# Reshaping a minibinder against FAD synthase

The starting design was an 81-residue minibinder that laid its first and third helices against FAD synthase from Candidatus Uhrbacteria. All structures and binding effects described here were predicted computationally, and none is a laboratory result.

Target sequence, possibly one domain of the enzyme: MAGKRVLVFGTFDGLHPGHYFFLRSAKARGDVLVVGVARDEHVNTLKQKRVGQILAQRMQALKNLPFVDEVHACDTELGSFDILKATNPDLIVVGHDQYELEQDLIRWMSEHDAYIPMLRIKKI

Starting binder sequence: SEEEERELREMQRQFQLLPEEMDKLFKEVRENHEEISEDEMMARFDEVMANAKTSPEQRRLFREGFREFFREFREDYRRQQ

The predicted pose of the binder on its target:
Amino acid sequence: MAGKRVLVFGTFDGLHPGHYFFLRSAKARGDVLVVGVARDEHVNTLKQKRVGQILAQRMQALKNLPFVDEVHACDTELGSFDILKATNPDLIVVGHDQYELEQDLIRWMSEHDAYIPMLRIKKI
Amino acid sequence: SEEEERELREMQRQFQLLPEEMDKLFKEVRENHEEISEDEMMARFDEVMANAKTSPEQRRLFREGFREFFREFREDYRRQQ
Repeated sequence: MAGKRVLVFGTFDGLHPGHYFFLRSAKARGDVLVVGVARDEHVNTLKQKRVGQILAQRMQALKNLPFVDEVHACDTELGSFDILKATNPDLIVVGHDQYELEQDLIRWMSEHDAYIPMLRIKKI
Repeated sequence: SEEEERELREMQRQFQLLPEEMDKLFKEVRENHEEISEDEMMARFDEVMANAKTSPEQRRLFREGFREFFREFREDYRRQQ
């Protein structure tokens, strides 16, 4: 049986127990956990603060986790969501505090006449 | 600072000391959420956390988060029936 692919997004700047809980919760919803990691320039712009670790370091820390199966950098162009074609998710999991991401995904799906189920979960 | 880096490594080590037990908990929810009561599932969570070196406040936060995860998982499953 083909594995169910679950995609999550985040900055993951310095992994802490809350990140591990979120990632495990998302993994429980499928078989393959795919993580999209926000780029430095986008984090600096959207959150108005500098990342503590550069993209490559943040991605490597996630790759070291046994319950994370794939790690991808998010797209250079905000809103393009080319990552969706590259990762082919069956489910997208967003945290309850990722409202703008959720709205951007809904808009993208409407504009591309596409549908990928989404689930909102609580982050600690 | 070197102290901050050491604290981060220790936190990550504590998490790694529980990877199989945490994996089993989440797998149990995924596979058996309809057969196990919330009280029994939370008792299993408490057994795992008894082996972890976490502050009482962190333990309380994770406990509430896990309970909510279990409830939401069951609710979502039932909606898709």

From helix 1, binder M11, F15, M22 and F26 covered a stretch of the target running from L15 to S25. From helix 3, binder F62, F66, F69 and F73 lay along the target from P17 to R29. Binder D23, R30, E68 and D76 formed salt bridges with target R24, D31, K122 and R29, respectively.

## The target helix and the loop before it

The first mutant combined L61W and F69V. Binder L61 had grazed target I124, while F69 had rested on target S25 and A28. Predicted affinity was lower, and the starting design remained the running best. The mutant could not be placed reliably, leaving it unclear whether the bulky tryptophan or the short valine was responsible.

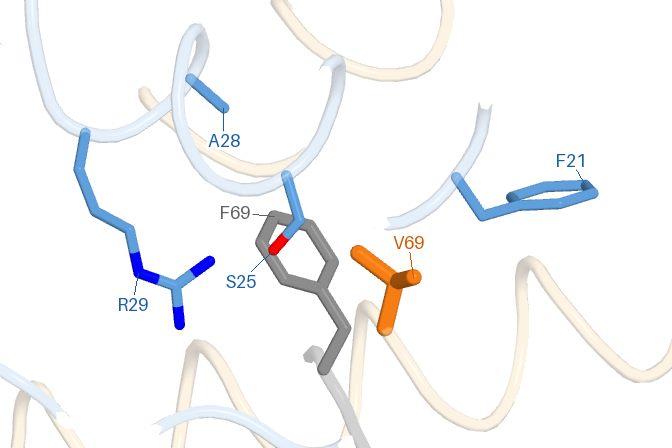
F69V beside target F21, S25, A28 and R29, with the old side chain in gray, the new one in orange and target residues in blue. Dashes in these pictures mark polar contacts in a single prediction; the discussion ignores those that don't recur across predictions.

Next came M11F, L61I and G65Y. Binder M11 had touched target L15 and H16; L61 and G65 had just reached target I124, with G65 also near target F21. Predicted affinity was higher, and this mutant became the running best. In a shifted pose, F11 met target H16, P17 and Y20, I61 met target P17, and Y65 covered target P17, G18, F21 and I124. Aromatic rings stack well against proline, so enclosing target P17 plausibly helped, although no substitution can be credited alone.

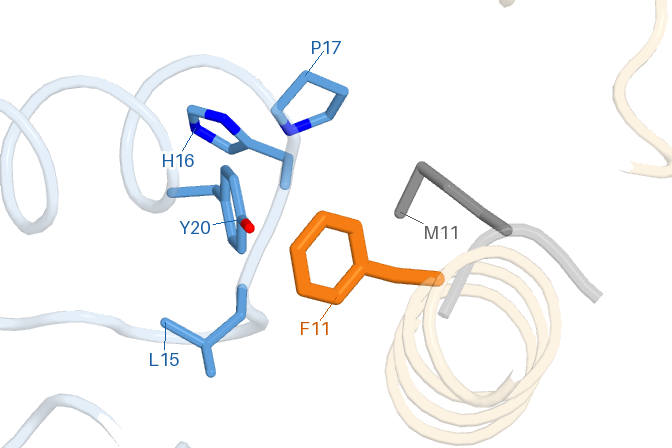
M11F with target L15, H16, P17 and Y20.

F11L, D23T, F66I and F69H were then made together. On the target, binder F11 had covered H16, P17 and Y20, binder D23 had paired with R24, binder F66 had touched F21, and binder F69 had lain on S25 and A28. The result was much lower predicted affinity, with no dependable pose. Replacing three phenyl rings and a charge may have removed too much support at once.

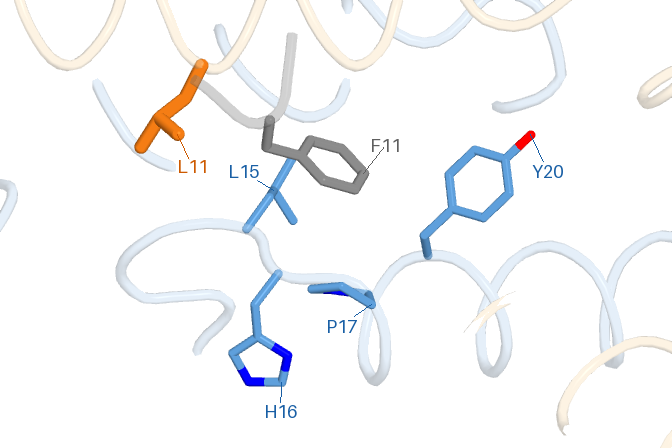
F11L, laid onto the earlier pose, near target L15, H16, P17 and Y20.

## Target Y20 and the charged borders

The single substitution M22L changed a binder methionine that rested on target Y20. Predicted affinity came out far lower. The leucine lay against target R24 instead, binder Y65 left target G18, and binder E72 lost its hydrogen bond to the backbone of target K123. With these neighbors, a branched side chain apparently could not sit where flexible methionine had.

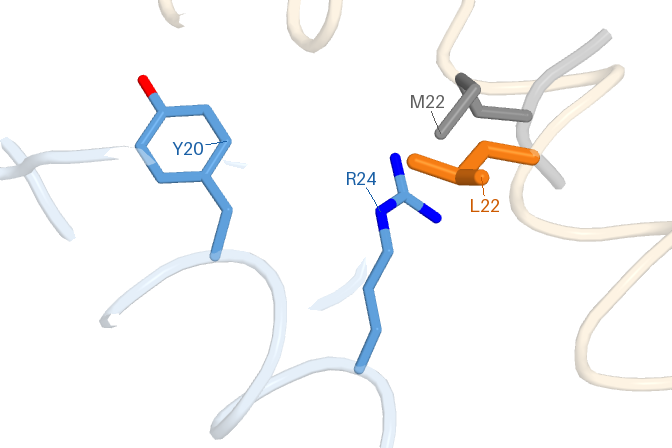
M22L with target Y20 and R24.

Another mutant carried L18G, E64K and E72Q. Binder L18 and E64 had no steady target partners, whereas E72 had touched target I121 and K122 and hydrogen-bonded to the backbone of target K122 and K123. Its predicted affinity was much lower. The pose shifted: Q72 kept target I121 but bonded to the backbone of target R120, and binder F11 lost target H16 and Y20. Glycine may also have loosened helix 1, as it can even without facing the target.

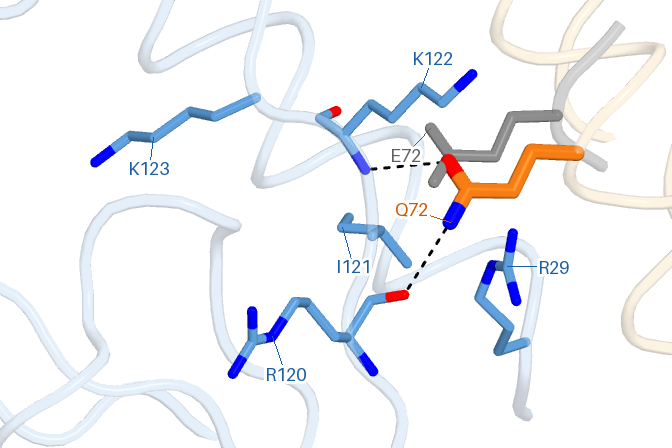
E72Q among target R29, R120, I121, K122 and K123.

M22Q and R30N were tried as a pair. Binder M22 had contacted target Y20, while R30 had leaned on target A28, hydrogen-bonded to the backbone of target G30 and formed a salt bridge with target D31. Predicted affinity was sharply lower, and no clear pose emerged. Asparagine lacks arginine's reach and charge, and glutamine is more polar than methionine, so either could have contributed.

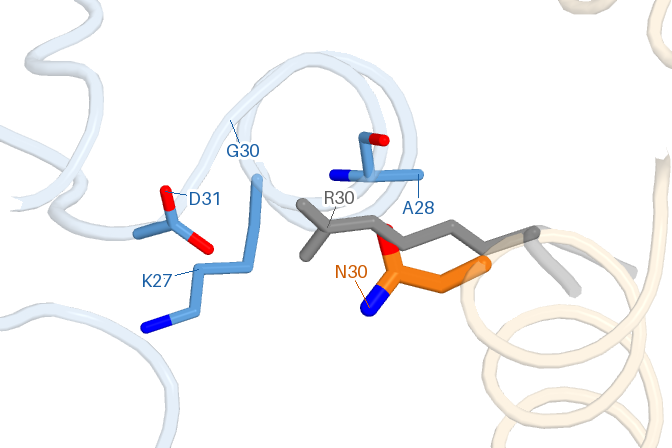
R30N near target K27, A28, G30 and D31.

E4G, F11K, R30I and D76E followed. Binder E4 had no lasting contact, F11 had sat against target H16, P17 and Y20, and R30 and D76 had paired with target D31 and R29. This combination gave far lower predicted affinity and an uncertain placement. Possible costs included a charge in the ring cluster and the loss of the partner for target D31.

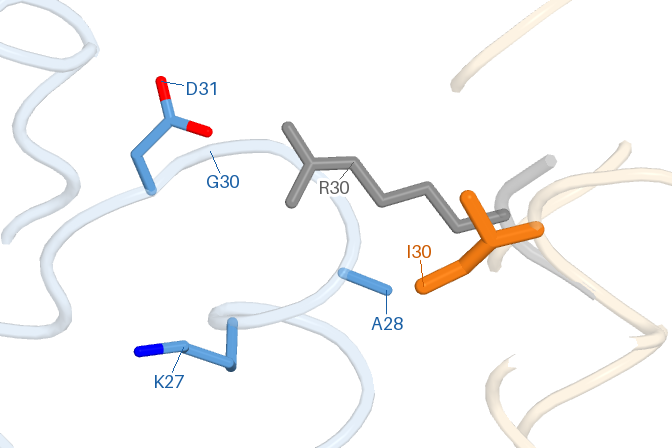
R30I, overlaid on the earlier pose, with target K27, A28, G30 and D31.

## The two flanks of the target helix

The next mutant joined F15I, P19A, M22L and E68A. Binder F15 and M22 had both touched target Y20, P19 had skimmed target R24, and E68 had lain against target K123. Predicted affinity was higher, and all four substitutions were carried forward. I15 kept target Y20, A19 reached target P66, A68 met target I124, and binder E75 gained a salt bridge with target K122. L22 only brushed target Y20 and R24.

M22L had been costly alone, so the accompanying changes either accommodated or outweighed it. One possibility is that replacing proline with alanine made helix 1 more regular.

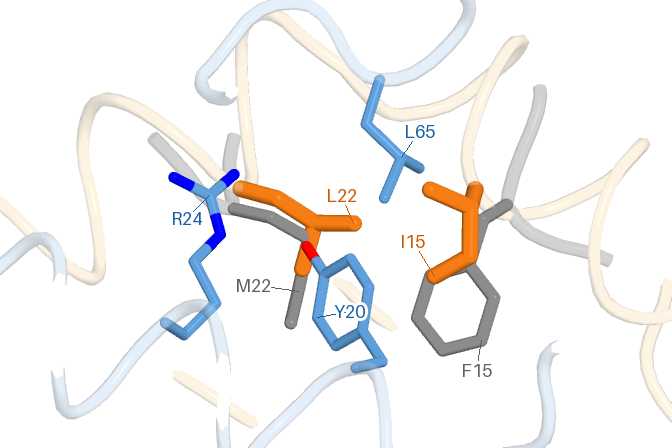
M22L and F15I with target Y20, R24 and L65.

Q58M and F73I altered opposite ends of helix 3, where Q58 had lacked a steady partner and F73 had rested on target A28. With higher predicted affinity, this mutant took over as the running best. M58 reached target P17, while I73 lightly touched target A28 and R29. Binder Q16 also gained target N64, and F69 gained target F21 and R24. Extra nonpolar cover for the proline, less bulk at the far end, or both may have helped.

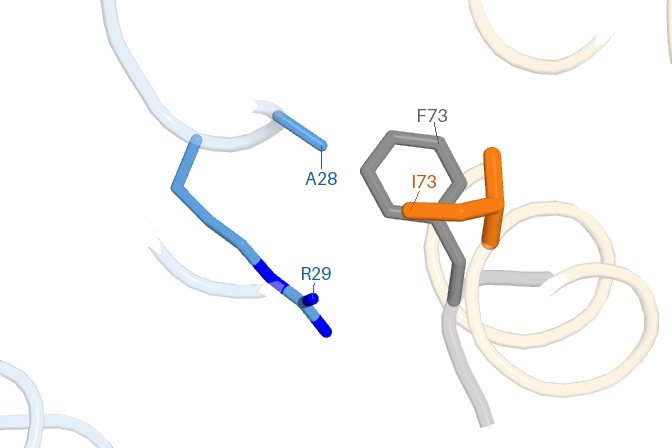
F73I beside target A28 and R29.

F11R, I15Q, F26L and E72D were introduced together. Binder F11 had touched target H16 and P17, I15 target Y20, and F26 target Y20, F21 and R24. Binder E72 had engaged target S25, R29 and I121. Predicted affinity was far lower, and the complex had no reliable arrangement. Making nonpolar positions polar and shrinking F26 probably eroded the binding face of helix 1.

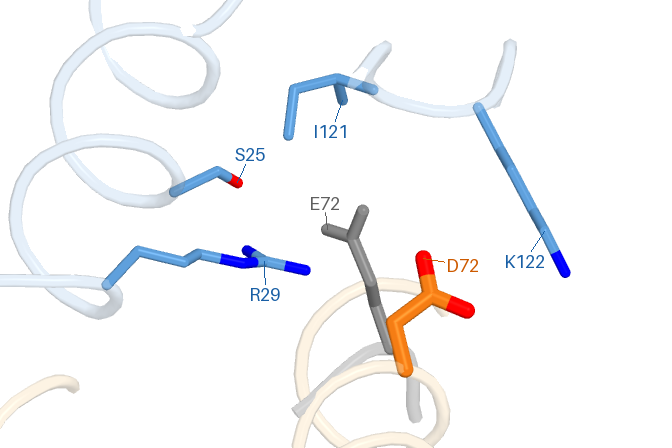
E72D, laid onto the earlier pose, with target S25, R29, I121 and K122.

Then came R30K, E64K and I73F. Binder R30 had hydrogen-bonded to the backbone of target A28 and G30, E64 had grazed target I124, and I73 had brushed target A28 and R29. Predicted affinity was lower than for the running best. K30 paired with target D31, K64 touched target I124, and F73 pressed on target A28 and R29, but helix 1 lost contacts with target L15, N64 and P66. Closer contact in one region may have come at the expense of another.

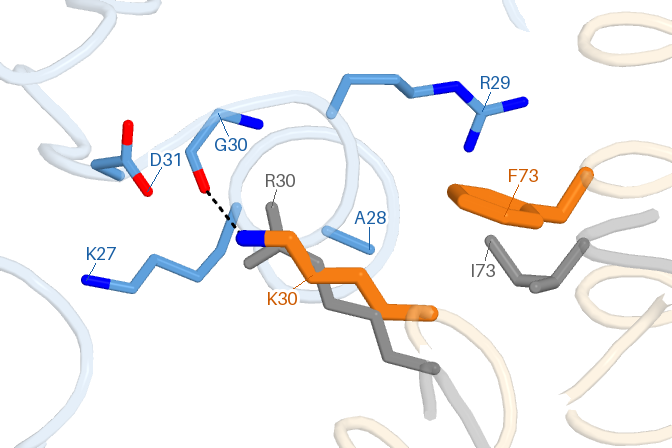
R30K and I73F along target K27, A28, R29, G30 and D31.

## Around target P17, Y20 and F21

I15L, D23G, I61F and E72S made up the following mutant. Binder I15 and I61 had touched target Y20 and P17, respectively, while D23 and E72 had paired with target R24 and R29. Much lower predicted affinity resulted. The binder took a different pose, with L15 on target F21 and I124, F61 on target L15, H16 and Y20, and neither G23 nor S72 engaged. The lost salt bridges may have helped set its orientation, or the larger ring may have forced the move.

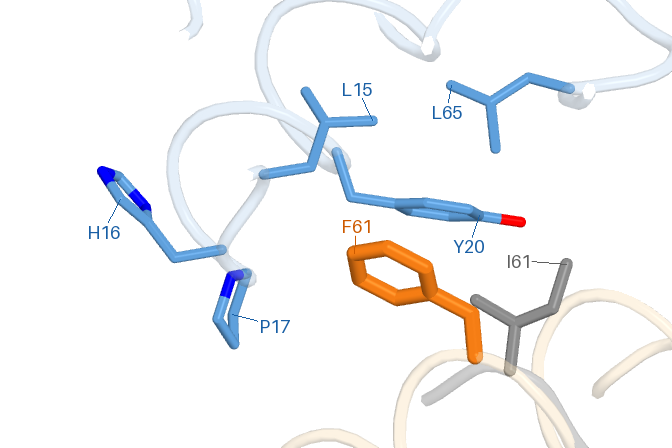
I61F, with the old binder laid onto the new pose, near target L15, H16, P17, Y20 and L65.

F62L, on its own, replaced a binder ring that had contacted target P17, Y20 and F21. Predicted affinity was higher, and the substitution was kept. L62 touched only target P17, and binder Q12, I61 and F69 lost their respective contacts with target L15, P17 and F21. The contacts do not explain the gain, though leucine may have eased crowding among the neighboring rings.

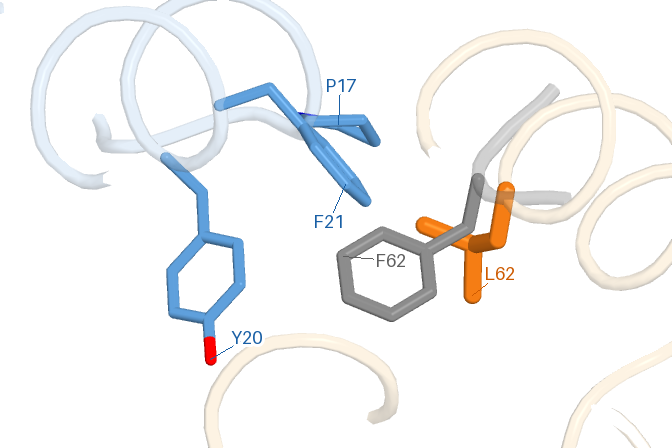
F62L with target P17, Y20 and F21.

I15F restored the starting residue where binder I15 lay against target Y20. This made predicted affinity far lower and left the pose unresolved. Phenylalanine had fitted here in earlier designs, which suggests that the remodelled interface had come to depend on a smaller side chain.

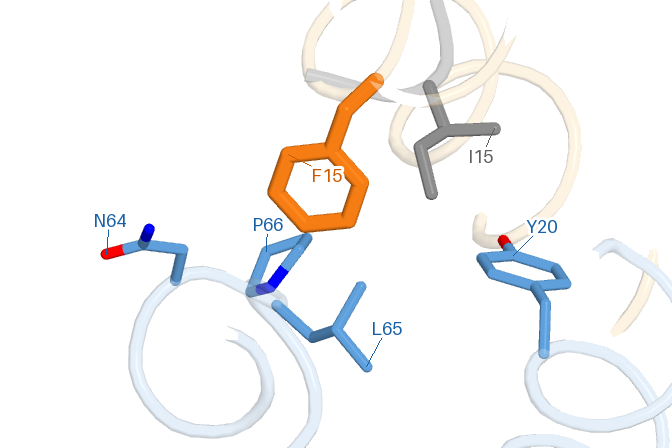
I15F near target Y20, N64, L65 and P66.

## From target R24 to R29

Q12H was paired with I73F. Binder Q12 had hydrogen-bonded to the backbone of target L15, and I73 had sat on target A28 and R29. The pair had much lower predicted affinity. H12 kept the hydrogen bond and added packing against target L15, but F73 touched only target A28, and binder E72 lost its salt bridge with target R29. Every comparison at binder position 73 had now favored the design with isoleucine, although none isolated it.

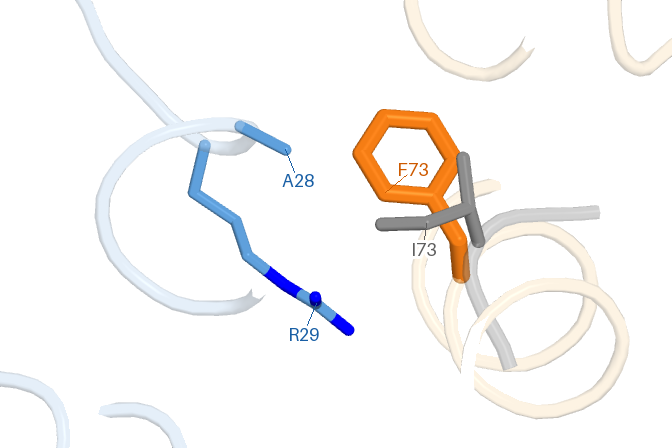
I73F with target A28 and R29.

D23E, F66Y and D76N changed the binder's partners for target R24, F21 and R29, respectively. Predicted affinity was far lower, with no trustworthy pose to inspect. Even conservative substitutions could matter here: a longer acid can misalign a salt bridge, a hydroxyl is costly to bury, and an amide carries no charge.

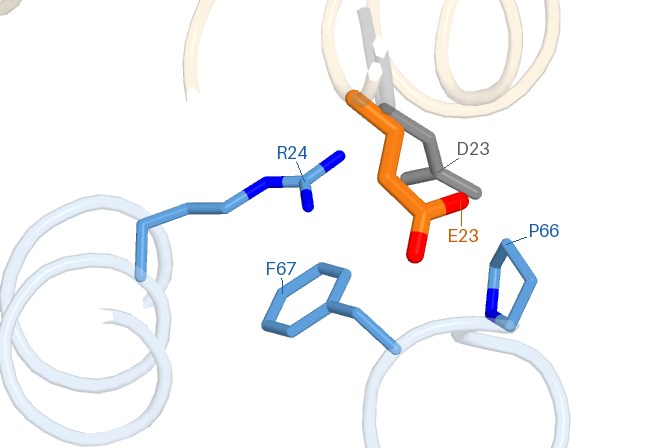
D23E, overlaid on the earlier pose, with target R24, P66 and F67.

## Both ends of the target helix

F11I and F69L replaced the binder ring on target H16, P17 and Y20 and the one on target S25 and A28. Predicted affinity proved much lower, and the binder found no well-defined position. Every mutant that gave up F11 had fared this way, suggesting a need for its flat ring, though other substitutions were always present.

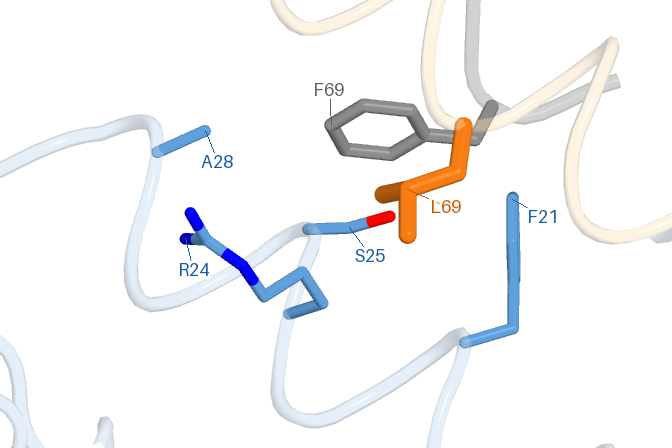
F69L beside target F21, R24, S25 and A28.

F69L was also combined with E72D and R79K. Binder F69 had rested on target S25 and A28, E72 had engaged target S25, R29 and I121, and R79 had sat near the like-charged target K122. Predicted affinity was essentially unchanged, and the running best stayed. L69 lay on target F21, R24 and S25, D72 kept the salt bridge with target R29 and bonded to the backbone of target K122, and K79 had no steady contact. Leucine thus seemed tolerable at binder position 69, pointing toward F11I as the likelier problem in the preceding mutant.

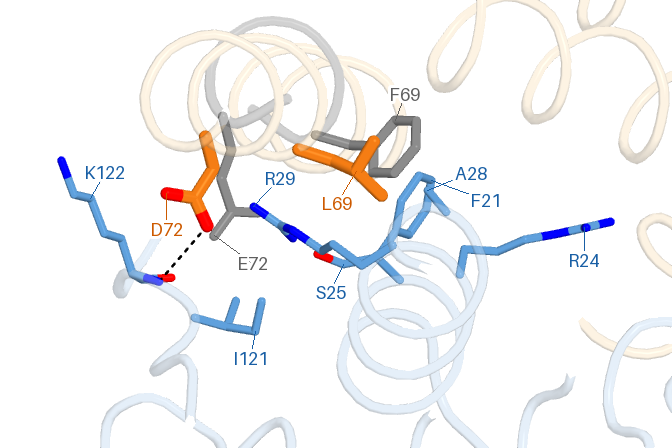
E72D and F69L with target F21, R24, S25, A28, R29, I121 and K122.

M58Y put a ring where binder methionine had touched target P17. The mutant's predicted affinity was far lower. Without a reliable pose the cause was uncertain, but tyrosine may have been too bulky and rigid for a site that had accepted flexible glutamine and methionine.

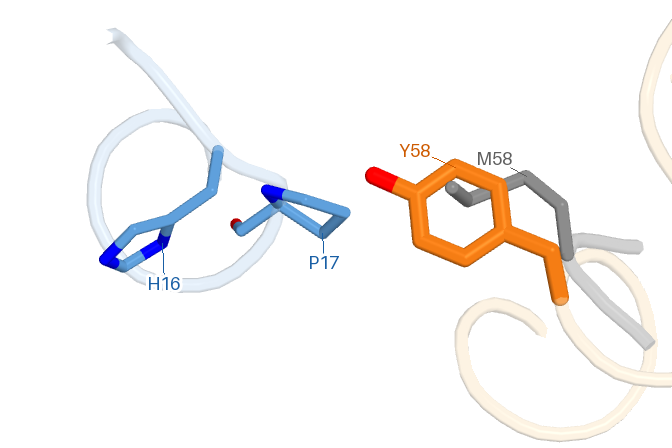
M58Y, laid onto the earlier pose, near target H16 and P17.

## The whole interface

The best design overall was the one produced by F62L. It carried M11F, F15I, P19A, M22L, Q58M, L61I, F62L, G65Y, E68A and F73I. Its predicted affinity was much higher than that of the starting design, and its interface was modelled with confidence.

Final binder sequence: SEEEERELREFQRQIQLLAEELDKLFKEVRENHEEISEDEMMARFDEVMANAKTSPEMRRILREYFRAFFREIREDYRRQQ

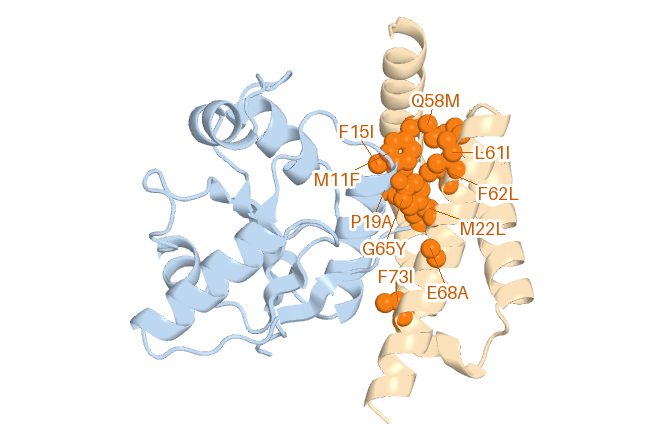
The final complex, with the target in pale blue, the binder in pale orange and side chains that differ from the start as orange spheres.

The predictions favored a fitted nonpolar cover over target P17, Y20 and F21. On the binder, that meant aromatic rings at 11, 26, 65 and 66, smaller aliphatic side chains at 15 and 62, and flexible methionine at 58. Single substitutions supported the choices at 15, 58 and 62; the others rested on combined changes. The favored design also had alanines at 19 and 68, facing target P66 and I124, and isoleucine at 73, while position 69 appeared to accept phenylalanine or leucine.

Around that core, the predictions favored complementary charges: binder D23 for target R24, R30 for target D31, and acids at 72 and 76 for target R29. They disfavored mutants that removed these charges, put polar side chains at 11 or 15, introduced glycine into helix 1, or added rings at 15, 58 or 73 once the surrounding interface had been reshaped.